# Tuning a minibinder against a catechol 2,3-dioxygenase-like enzyme

The surface this binder covered was a patch of beta strands and neighboring loops, with charged side chains set among nonpolar ones. It belongs to a catechol 2,3-dioxygenase-like enzyme of the lactoylglutathione lyase family, from Pseudomonadota.

Target sequence: MSQTETSPIRVEKIAHIVLFVRDPELSAQWYSDILNMKIVARAADGPYKGGVFLSFGVSDHDIALFAAEEGATTGKEFEHVGLMMAGTSMDDLRRNYAFFAERGVKIAEILDHGVSTGIYFYDPDGHMLEVFCQRVPQETGASQAELTRNQGQADPVDPSQL

Starting 87-residue minibinder: MSKKEIAKEILDKLSSAGKYKFDVDDPKDYKKIARFLAREMLRDDEDKEESKEQLKVVLAILEEAKEQGHDMSAARKHIEFALKKLD

All structures and binding outcomes here were computed, not measured. Each mutant was made from the current lead and compared with it.

## K31->R + E40->L + R43->N + D45->G

Binder K31, E40 and D45 formed salt bridges with target D155, K76 and K106, respectively, while binder R43 hydrogen-bonded to the target backbone at G75 and G126. The predicted outcome for binding was a steep decline, with no reliable pose. Removing several polar links at once probably cost too much.

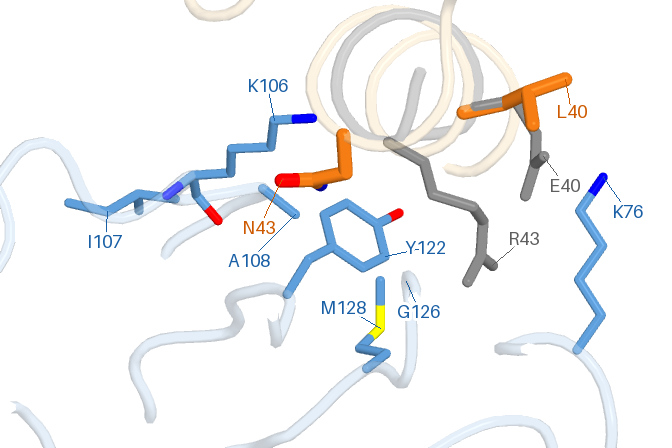
R43->N + E40->L overlaid on the lead's pose near target K76, Y122 and G126, with old side chains gray, new ones orange and target residues blue. Only one of the repeated predictions is pictured each time, with dashes for its possible hydrogen bonds; the description keeps to bonds found in a majority of the models.

## R35->Q + R39->K

Both binder arginines, on helix 2, paired with target E109, and R39 also reached target E79. Against the current lead, the computed effect was negative, and the pose was uncertain. Glutamine lacks the charge, and lysine may bridge acids less well than arginine's broad guanidinium group.

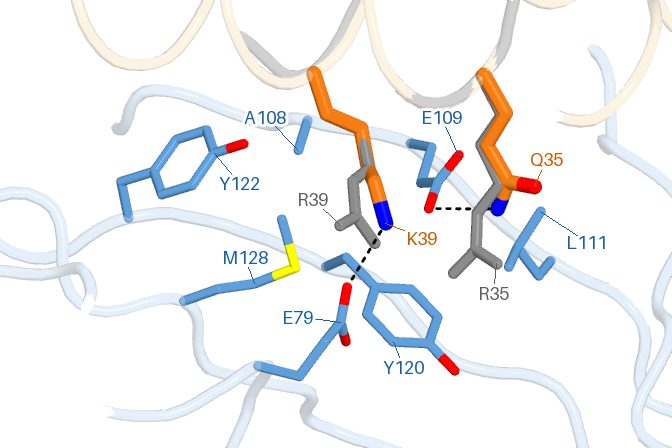
R35->Q + R39->K near target E79, E109 and M128.

## D45->A

Binder D45 reached from a loop to pair with target K106. This mutant's predicted binding was diminished. No dependable pose emerged, but the lone change suggests that the salt bridge mattered.

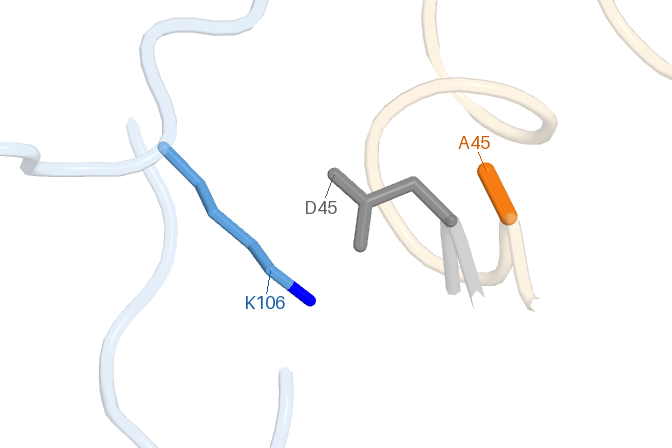
D45->A beside target K106.

## R35->K + R39->Q + F81->L + K85->P

The binder's arginines held target E109; on helix 4, F81 lay against target I107 to E109 and P159, and K85 hydrogen-bonded to target Y97. Modeled affinity probably sank far below the lead's, with no trustworthy pose. Lost charge pairing and a helix-disrupting proline were both plausible causes.

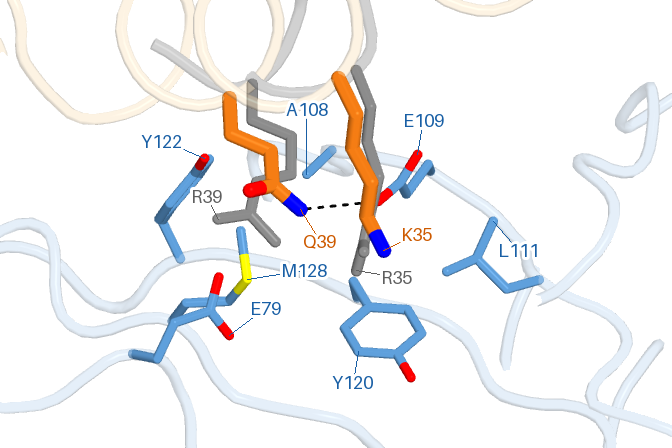
R35->K + R39->Q near target E79, E109 and Y122.

## K85->F

Phenylalanine replaced the binder lysine that bonded to target Y97. In the model, this appeared to leave binding about the same, so it was not kept. The ring lay against target Y97, I107 to I110 and P159, but binder K31 lost its links to target A154 and D155, perhaps offsetting the new packing.

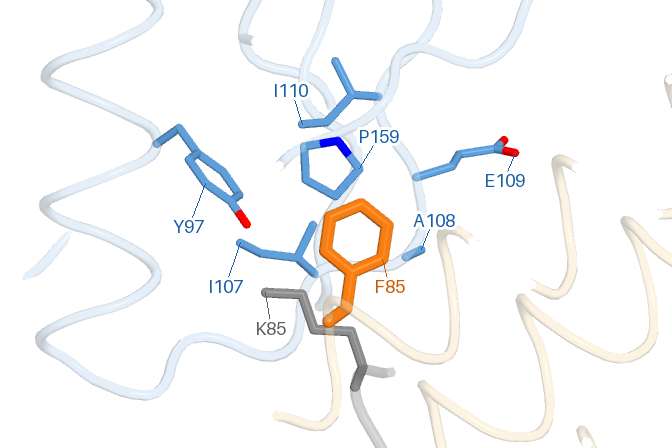
K85->F among target Y97, I107, I110 and P159.

## R39->S + H78->D + F81->K + K85->E

Binder R39 bridged target E79 and E109, while H78, F81 and K85 met target P156, P159 and Y97, respectively. The predicted result was a large drop in binding, without a credible pose. Serine could hardly span the acids, and new charges probably suited the nonpolar patch poorly.

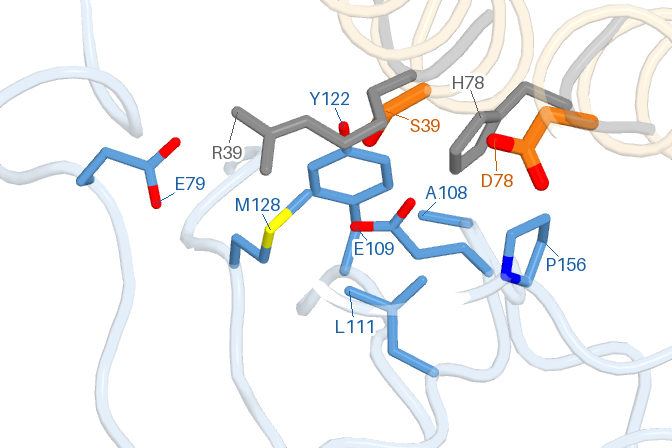
R39->S + H78->D overlaid on the lead's pose near target E79, E109 and P156.

## R43->A + A74->Y

Binder R43 nestled against target K76, Y122 and G126, and binder A74 touched target P156. Relative to the lead, the computed outcome was strongly negative, and the pose was unresolved. Alanine cannot supply arginine's side-chain hydrogen bonds, though tyrosine's bulk may also have contributed.

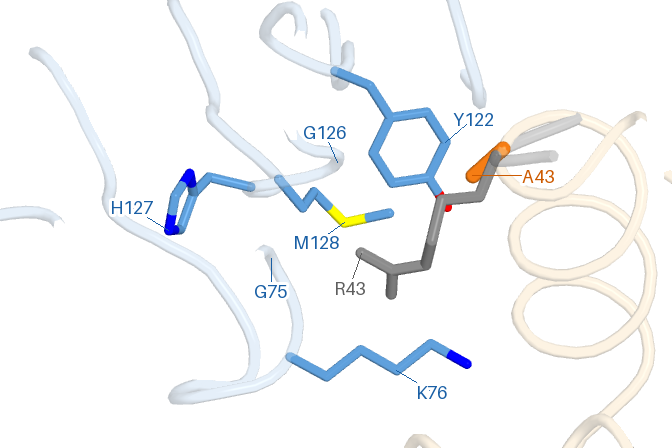
R43->A overlaid on the lead's pose near target G75, Y122 and G126.

## L42->I

Binder L42, on helix 2, rested on target A108. Predicted binding was enhanced, and this mutant became the current lead. Isoleucine kept that contact and added target K106, I107 and Y122. Branching closer to the backbone apparently fitted this strand surface better at the same size.

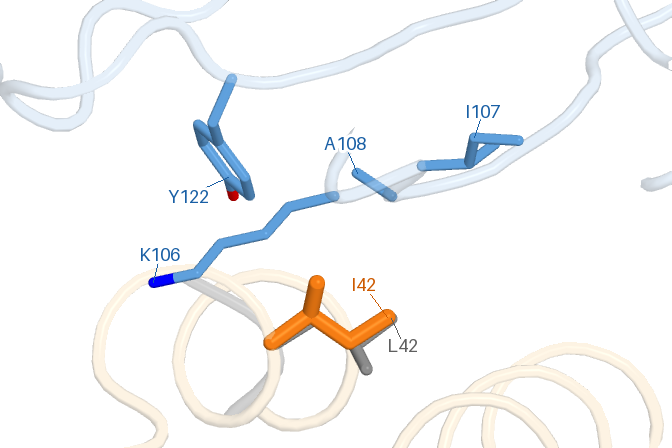
L42->I among target K106, I107, A108 and Y122.

## L14->W + H78->I + F81->N + K85->F

Binder L14, in helix 1, had no lasting target contact; H78 touched target P156, F81 covered target I107 to E109 and P159, and K85 bonded to target Y97. Modeled affinity probably rose above the lead's, and all four changes were carried forward.

Binder F85 covered target I107 to I110 and P159, N81 hydrogen-bonded to the backbone of target V157, and I78 stayed on target P156. Binder W14 made no steady contact. Binder K84 gained a salt bridge to target D158, while binder K19, Y20 and K31 lost hydrogen bonds. Since K85->F alone had been neutral, the ring may have worked better beside a smaller, polar residue at 81, but no mutant isolated that pairing.

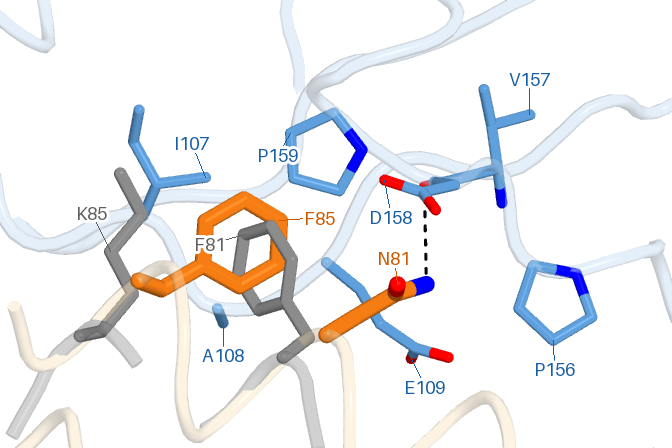
F81->N + K85->F near target I107, V157 and P159.

## K19->E + A74->V

Binder K19, in a loop, now had no stable target contact, and A74 only grazed target P156. The modeled pair appeared to enhance binding and became the current lead. Valine settled against the proline, plausibly filling a small gap. Binder E19 made no steady contact, so contacts did not explain any share it had.

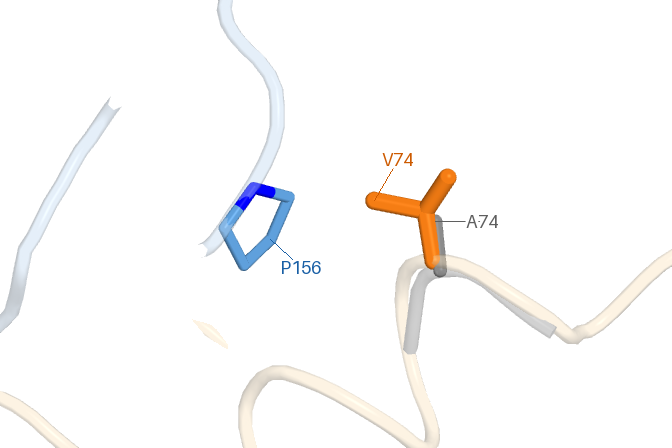
A74->V beside target P156.

## R35->E + E40->R + D45->T + F85->Y

Binder R35, E40 and D45 paired with target E109, K76 and K106, and F85 covered the patch around target I107. Binding was predicted to decline sharply, with no reliable pose. The reversals at 35 and 40 would set like charges face to face, a likely cause.

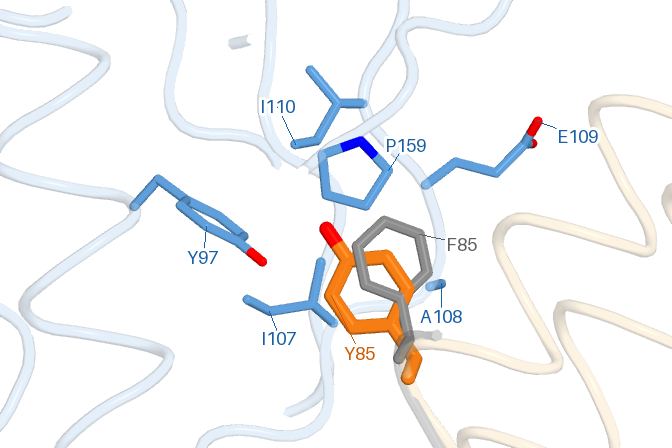
F85->Y overlaid on the lead's pose near target Y97, I107 and P159.

## R35->K + I42->L + R43->K + D45->N

Binder R35 and D45 paired with target E109 and K106, I42 lay over target A108, and R43 bonded to the target backbone. Compared with the lead, the computed effect was strongly negative, leaving the pose unclear. These conservative swaps probably added up: leucine undid an earlier gain, asparagine removed a charge, and lysine lacks arginine's hydrogen-bonding geometry.

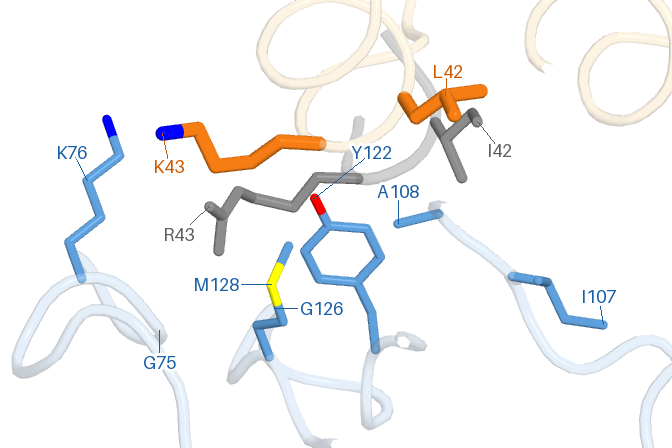
R43->K + I42->L near target G75, A108, Y122 and G126.

## E40->T + V74->W + I78->Y + F85->W

Binder E40 paired with target K76, V74 and I78 touched target P156, and F85 covered target I107 to I110. The mutant's predicted binding was greatly diminished.

The pose shifted: binder W85 moved to target G104 to K106, Y78 bonded to target E109, and W74 spread over target P156 to D158. Binder T40 had no steady partner, and I42 lost target I107 and A108. Despite new salt bridges elsewhere, the larger rings probably pushed the binder out of its close fit.

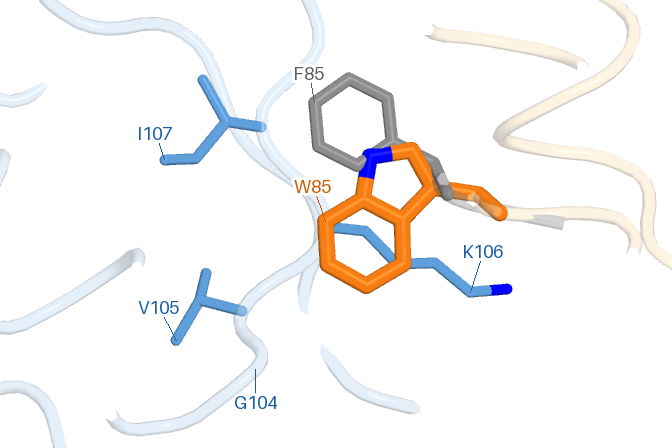
F85->W near target G104 to I107, with the old binder overlaid on the new pose.

## R35->K + D45->F + I78->A + F85->Y

Binder R35 and D45 held target E109 and K106, while I78 and F85 met target P156 and P159. Expected affinity probably fell far below the lead's, and no convincing pose was found. Losing the acid at 45 and trimming the packing at 78 were plausible causes; tyrosine's hydroxyl may also have fitted poorly.

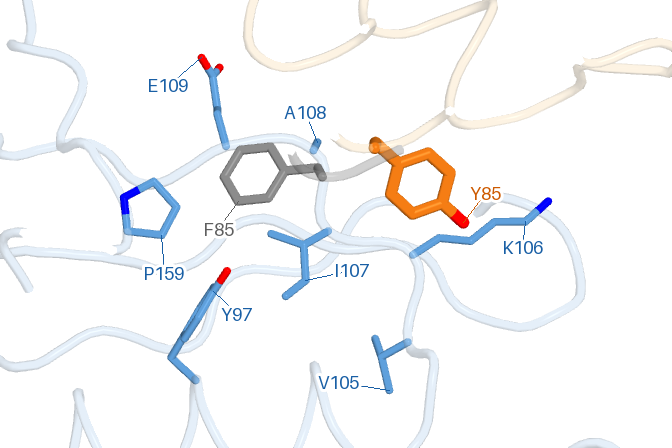
F85->Y near target Y97, I107 and P159.

## R43->H + F85->R

Binder R43 bonded to target G75 and G126, and F85 lay against target I107, I110 and P159. In the model, the pair appeared to impair binding severely, with no dependable pose. Histidine probably lacked the reach, while arginine brought charge to a largely nonpolar site.

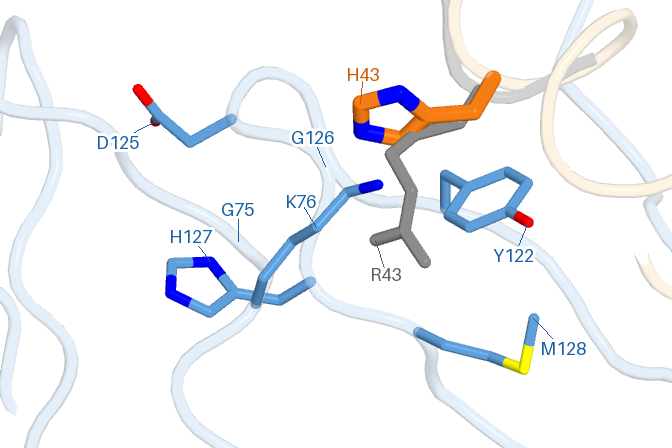
R43->H near target G75, Y122 and G126.

## R39->L + R43->T + D45->E + N81->L

Binder R39 paired with target E79 and E109, and D45 with target K106, while R43 and N81 bonded to the target backbone. The predicted outcome was a large decline, with the pose uncertain. Leucine side chains cannot hydrogen-bond and threonine is short, so much of the polar network was probably lost.

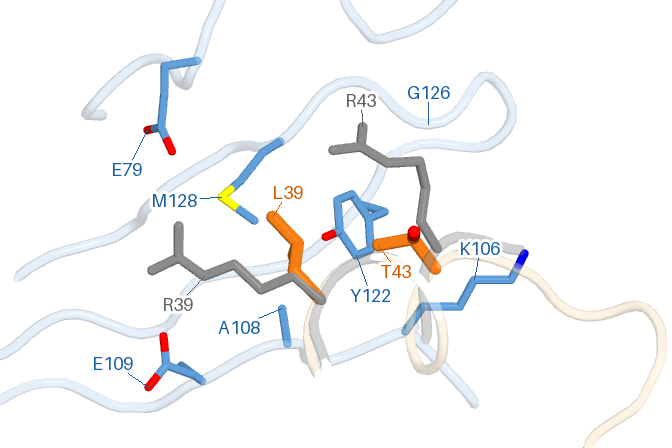
R43->T + R39->L overlaid on the lead's pose near target E79, E109 and G126.

## What the predictions favor

The best design carried L14->W + K19->E + L42->I + A74->V + H78->I + F81->N + K85->F, and was predicted to bind far better than the start.

Final sequence: MSKKEIAKEILDKWSSAGEYKFDVDDPKDYKKIARFLAREMIRDDEDKEESKEQLKVVLAILEEAKEQGHDMSVARKIIENALKFLD

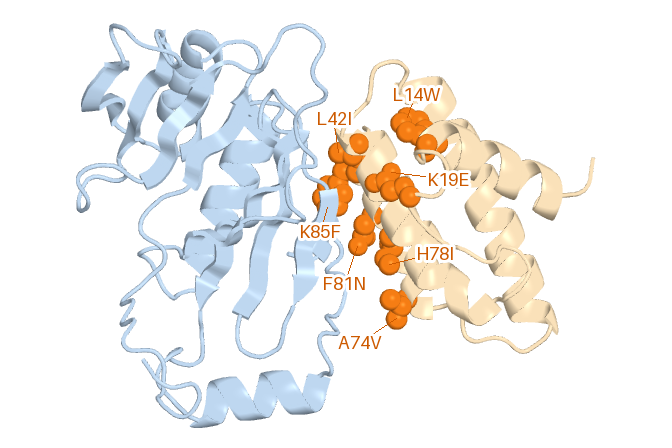
The final complex, with the target pale blue, the binder pale orange and changed side chains as orange spheres.

Along binder helix 2 and the following loop, the predictions favor matched charges: arginines at 35 and 39 for target E109 and E79, and acids at 40 and 45 for target K76 and K106. They also favor arginine at 43 for the target backbone and isoleucine at 42 over target A108. Of these positions, only 42 and 45 were tested alone.

On helix 4, they favor compact, branched nonpolar residues at 74 and 78 against target P156, asparagine at 81 for the backbone of target V157, lysine at 84 for target D158, and phenylalanine at 85 beside target I107 and P159. That support came from combinations. The predictions argue against reversing or removing the paired charges, shortening the arginines, or crowding helix 4 with several large rings.